# Substitutions at the interface between a nanobody and Group-specific protein

The target was Group-specific protein: MNNGLKFKIFELHCLVQKTYSDIKIACDIAIYQENTSKYLISLGFLNKSYMTYIEAKRFYRENEELVSVEFDNFFDMYDKLENELKQVISTEDKNPSLLHSRLDQFQQKVENINDLIKVLQNAR

The starting nanobody, numbered sequentially along its chain, was: QLQLVESGGGLVQAGGSLRLSCTASGSTRSMGWFRQGPGKEREFVAVISRSGGLTYYVDSVKGRFTISRDNAKNTLYLQMNSLKSEDTAVYYCAALSSYDTSKLYWGKGTRVTVSS

Here is the predicted structure of the unmutated complex.
């Protein structure tokens, strides 16, 4: 693997991890906290995650050598999760069972990326 | 155009330590160090995320080298401990610009010589 590709894989992985970390916090707040101010706090983390998501998507599109089904699935599942979280926030849904399910599905896509990254970084 | 300037290279005895610095002329994302030994191809050494929260090292330097950054100073560091003759190389700073992430930018390098 050339030096530029290893560096770009690391950059995209960092963007993916930050995107995931912030939306996970947003979802956890919306699911588990009991105070109605949770929806505003959750929206703050969602917006932070979305800004990183846009950076990740742009970087992915600009670097065609990074294209993979694992990253495509990550971006597609993020869109579904974001839409569900926005609905939970806007309706102040107190029993967001679909959100929990979407978060679990998204976590699986992130794990698939982590496995892919280990393979790519160990390849020559 | 992002410019990267390394410093801190020199001659050191095996077992010794050096700290390399790299100052960036603008905002950066991931930054890292590469090296090129005599008669060898340039190889990856270490990389650090924009925030500093994630790092990755080539196995041969793990436990001996520490990459860090100070974003207030736009400066990347490589603390090299327990130096070996195999670490003799020109060390290059590399970075992704915040503005043109399709291109990896390089410094001119700083020479490290480890004598036995």

All structures and binding changes described here were predicted by a computational model, and none was observed experimentally.

## The first binding loop and target E11

The first mutant, S30A in the binder's CDR1 loop, was predicted to lose affinity. S30 had rested against target F7 and F10 and hydrogen-bonded to E11 through both backbone and side chain. The mutant could not be placed reliably, but removing a hydroxyl that suited the E11 carboxylate was a plausible cause.

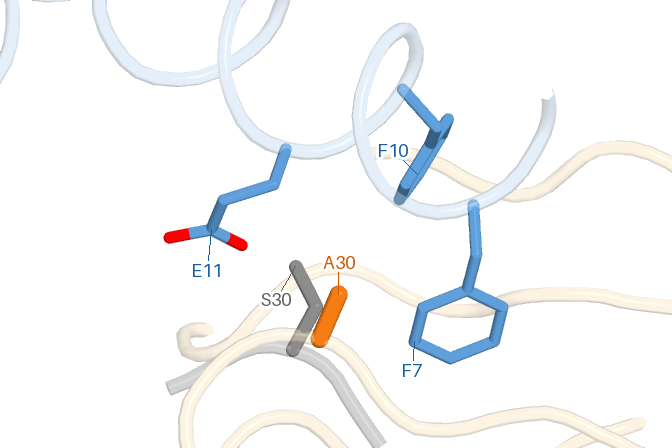
S30A is shown with target F7, F10 and E11, the old side chain in gray, the new one in orange and the target residues in blue. These views use one predicted model apiece and draw its polar contacts as dashes; the text goes by what most predictions agree on, which may be fewer bonds.

At the neighbouring position, R29K probably made no difference to modelled binding. Arginine had formed salt bridges with target E11 and E55, whereas lysine bridged only to E55 while still touching E11. The bridge to E11 thus appeared dispensable, and the starting design remained the running best.

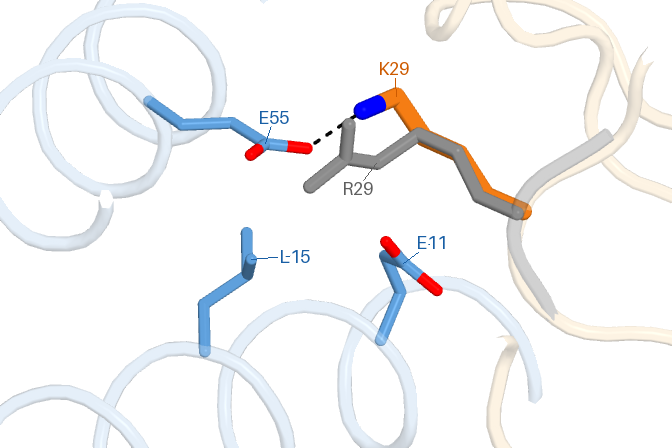
R29K is shown with target E11, L15 and E55.

As a result of S30K, predicted affinity was lost. No dependable bound structure emerged. Although lysine could in principle pair with target E11, its long side chain was presumably a poor replacement for the short-range hydrogen bond of serine.

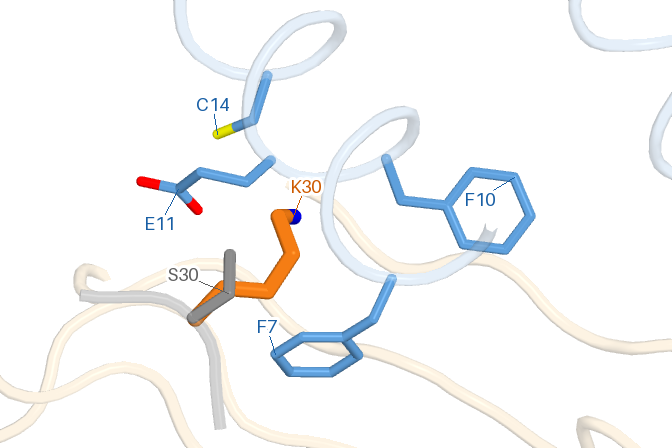
S30K is shown with target F7, F10, E11 and C14.

Per the model, S30F combined with T101V in CDR3 probably lowered affinity. T101 had lain against target F59 and hydrogen-bonded to E62, so each substitution removed a bonding hydroxyl. The mutant's placement was uncertain, and neither change could be blamed alone.

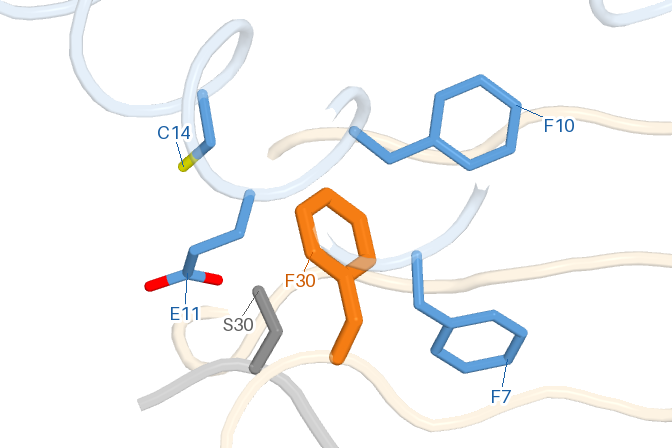
S30F is shown with target F7, F10, E11 and C14.

## The binding loops along the target helix from F7 to K18

The mutant carrying S49D and L54Y in CDR2 and L96R in CDR3 was predicted to be a stronger binder than the running best. Binder S49 and L54 had both contacted target F10 and C14. In a shifted pose, D49 formed a salt bridge with target K18, and Y54 lay against Q17 and K18. R96 gave up leucine's packing against target F7, E11 and F59 for contact with K8 and a salt bridge to E11. The new charge pairs offered a reasonable explanation, although this comparison could not apportion the credit. All three substitutions were carried forward.

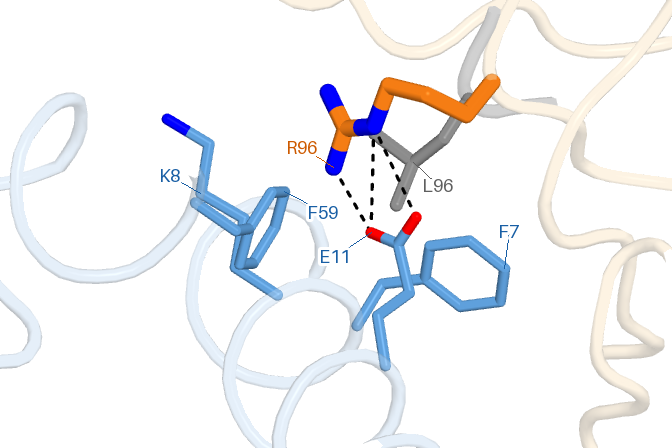
L96R is shown with target F7, K8, E11 and F59.

A mutant combining G32K, S51T and Y54F lost much of its predicted affinity. G32, in the framework after CDR1, had only grazed target F7, as S51 in CDR2 had grazed K18. Lysine may have crowded the interface, or the Y54 hydroxyl may have mattered, but no reliable structure was available to distinguish these possibilities.

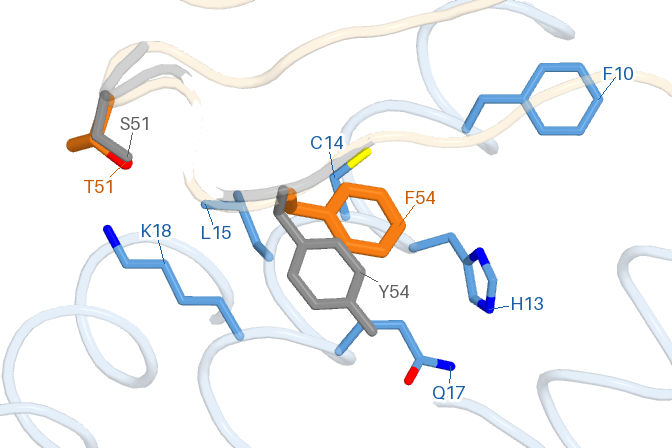
Y54F and S51T are overlaid on the earlier design's pose, with target F10, H13, C14, L15, Q17 and K18.

R29Y probably left computed binding unchanged and was not retained. In this pose R29 had only brushed target E55, and tyrosine found no consistent partner, so there was apparently little to lose. A new backbone hydrogen bond between binder D59 and target Q121 brought no evident benefit.

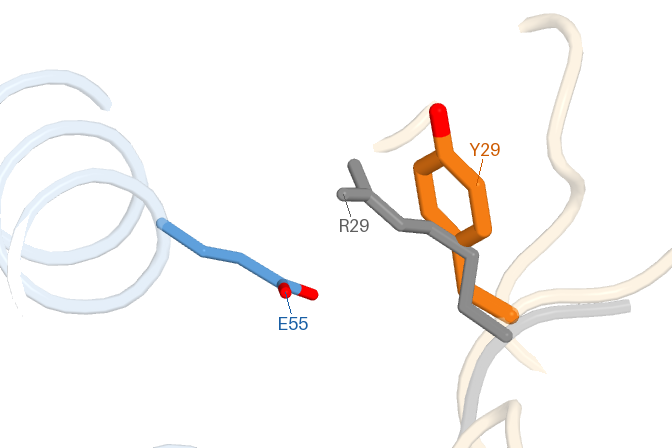
R29Y is shown with target E55.

When R29Y was joined by G32V and the CDR3 substitution S102P, predicted affinity fell sharply. S102 had made no lasting target contact, and the mutant could not be positioned with confidence. Since R29Y alone had been tolerated, suspicion fell on added bulk at position 32, a backbone constrained by proline, or both.

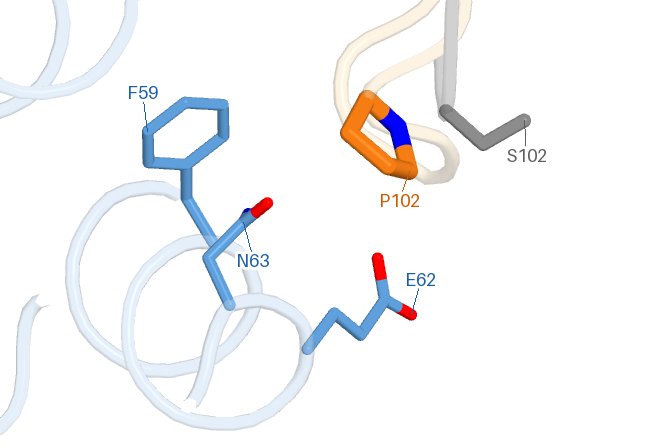
S102P is shown with target F59, E62 and N63.

According to the model, S30A with D100L in CDR3 probably reduced affinity. A30 still touched target F7 and E11 but lacked the hydrogen bond to E11, while neither residue at position 100 engaged the target consistently. Binder R96 also exchanged its contact with target K8 for F7 and F59. The result agreed with that of S30A alone, although D100L may have contributed.

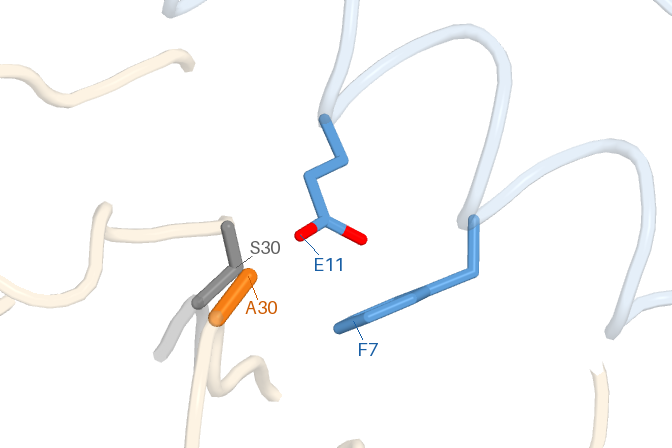
S30A is shown with target F7 and E11.

The S51W mutant was computed to be a weaker binder than the running best. Serine had made only marginal contact with target K18, and the mutant yielded no trustworthy complex. This part of CDR2 may have lacked room for an indole ring.

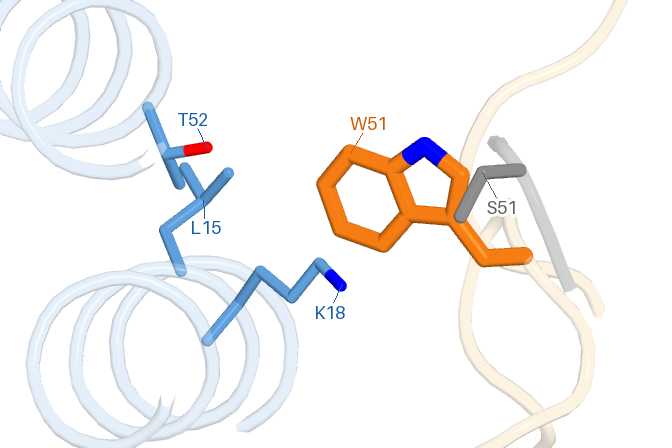
S51W is shown with target L15, K18 and T52.

The Y54L revertant suffered a large loss of predicted affinity. Tyrosine had lain against target Q17 and K18, whereas with leucine the binder's orientation became uncertain. This single change established the importance of Y54 in that background, perhaps because a broad ring covered those long polar side chains better than leucine could.

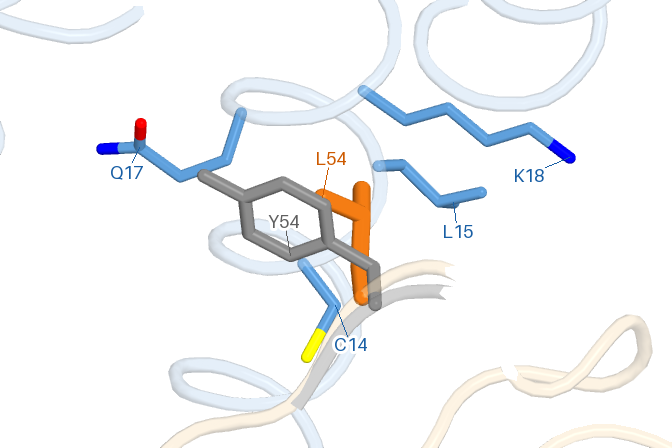
Y54L is overlaid on the earlier design's pose, with target C14, L15, Q17 and K18.

## The third binding loop and target F7

L104K, late in CDR3, probably impaired modelled binding severely. Leucine had sat against the ring of target F7, and the mutant had no well-defined binding mode. A charged group was presumably costly to bury against this nonpolar surface.

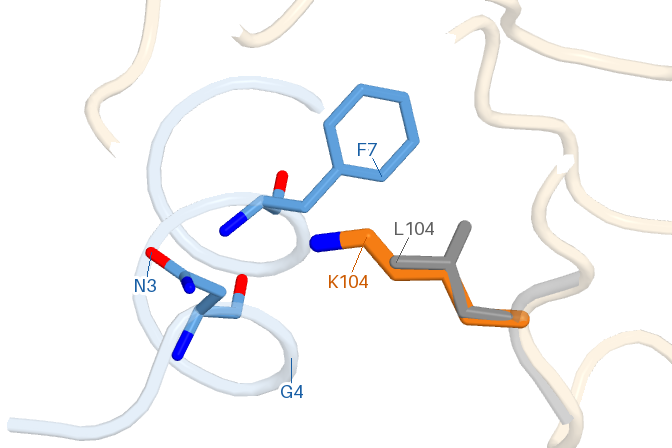
L104K is overlaid on the earlier design's pose, with target N3, G4 and F7.

As a result of the reversion R96L, predicted affinity was gained. The pose shifted again: leucine forfeited the salt bridge to target E11 but packed against F7, K8, E11 and F59, and binder R29 recovered its own bridge to E11. A nonpolar side chain seemed to suit the target's aromatic rings better, implying that the earlier triple mutant had improved despite L96R. The new running best differed from the start only by S49D and L54Y.

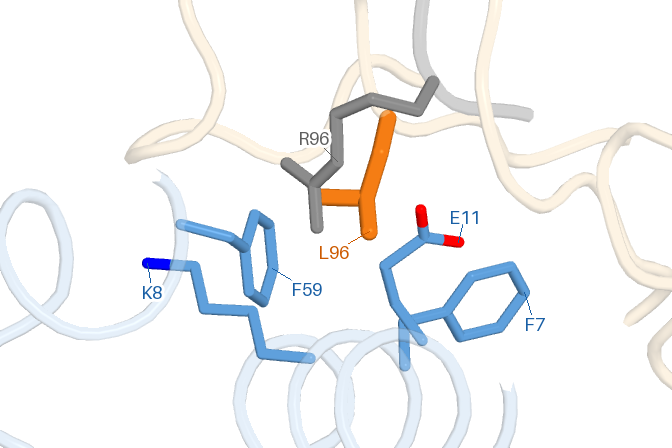
R96L is shown with target F7, K8, E11 and F59.

## The first and second loops at target E55 and K18

Per the model, R29Y together with R50S in CDR2 probably boosted affinity. Both arginines had formed salt bridges with target E55, and R29 had also bridged to E11. Now Y29 hydrogen-bonded to E55 and rested against E11 and F59, while S50 made backbone and side-chain hydrogen bonds to E11. Elsewhere, binder T101 gained hydrogen bonds to target K8 and N63, although some packing on F10 and E11 was lost.

R29Y had been neutral in the earlier pose, so any benefit from it may have depended on L96 or on space vacated by R50. Neither substitution was tested alone in this background, and both entered the running best.

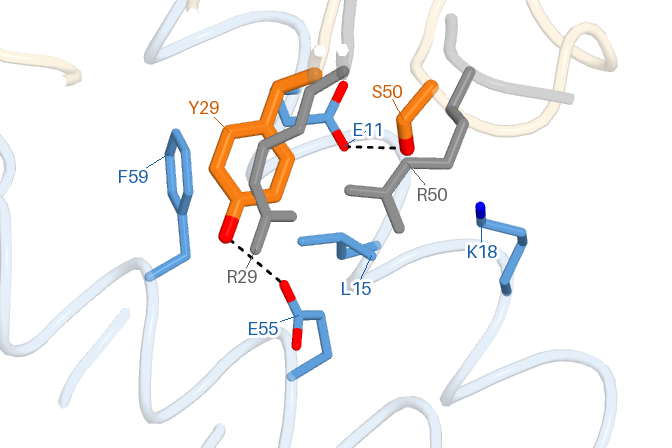
R29Y and R50S are shown with target E11, L15, K18, E55 and F59.

The Y29F mutant was predicted to be a far weaker binder than the running best. Phenylalanine preserved the packing against target E11 and F59 but could not hydrogen-bond to E55. Because only a hydroxyl had been removed, that bond appeared to be central to the tyrosine's contribution.

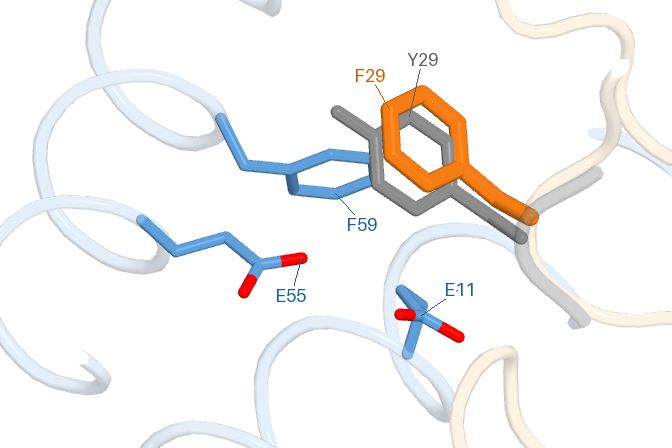
Y29F is shown with target E11, E55 and F59.

The mutant bearing Y29R, D49F and S50I lost a great deal of computed affinity. It gave no reliable complex and lacked the side chains that had bonded to target E55, K18 and E11, respectively. Disruption of this polar network was a likely cause, but the individual effects were unresolved.

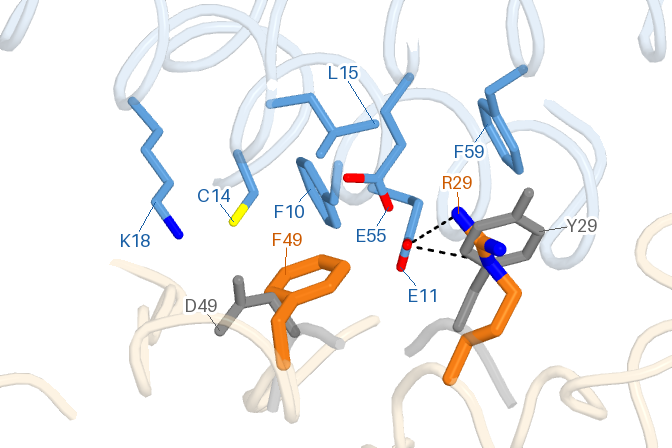
Y29R and D49F are shown with target F10, E11, C14, L15, K18, E55 and F59.

Y54R probably weakened predicted binding greatly. Arginine kept the contacts with target C14 and Q17 but not with K18, and the salt bridge from binder D49 to K18 also disappeared. The added positive charge may have repelled K18 or competed for D49.

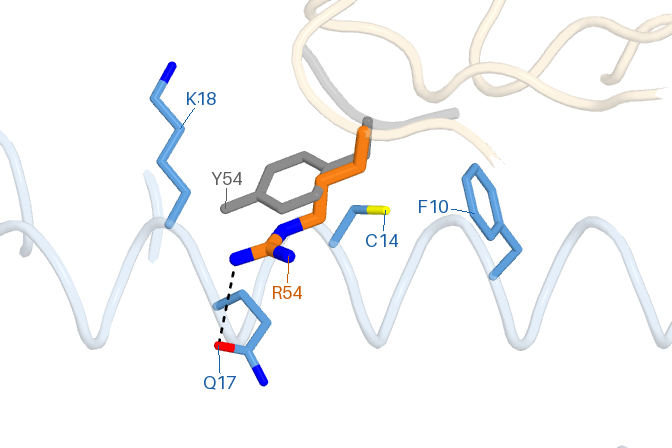
Y54R is shown with target F10, C14, Q17 and K18.

## The interface as a whole

The best design overall carried R29Y, S49D, R50S and L54Y. It was predicted to bind far better than the starting nanobody, with moderate confidence in the modelled interface.

Its sequence was: QLQLVESGGGLVQAGGSLRLSCTASGSTYSMGWFRQGPGKEREFVAVIDSSGGYTYYVDSVKGRFTISRDNAKNTLYLQMNSLKSEDTAVYYCAALSSYDTSKLYWGKGTRVTVSS

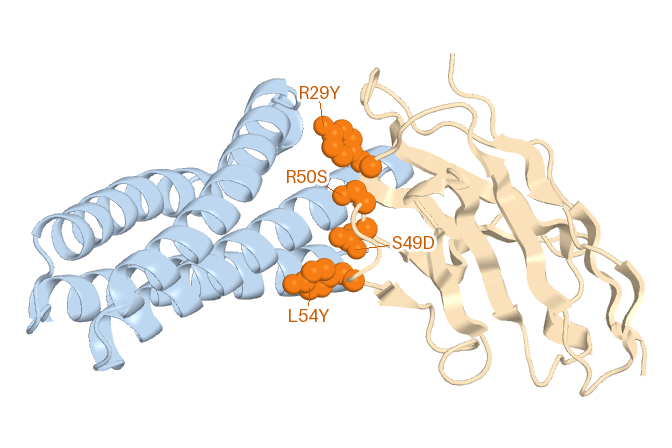
The whole final complex is shown with the target in pale blue, the binder in pale orange and the side chains that differ from the start as orange spheres.

The predictions favored a binder matched to three parts of the target's helical surface. At the acidic residues they favored hydroxyl groups, with small serines at binder positions 30 and 50 bonding to target E11 and a tyrosine at 29 reaching E55. At target K18 they favored an aspartate at binder position 49 beside a tyrosine at 54, with a small S51 adding a hydrogen bond. Around target F7 they favored leucines at binder positions 96 and 104, accompanied by F34, V47 and A94, which were never varied.

The predictions argued against positive charge at binder positions 54, 96 and 104, leucine at 54, removal of the hydroxyl from Y29 or S30, and bulky residues at 30 or 51. Enlarging G32 was also suspect, although it was tried only alongside other substitutions.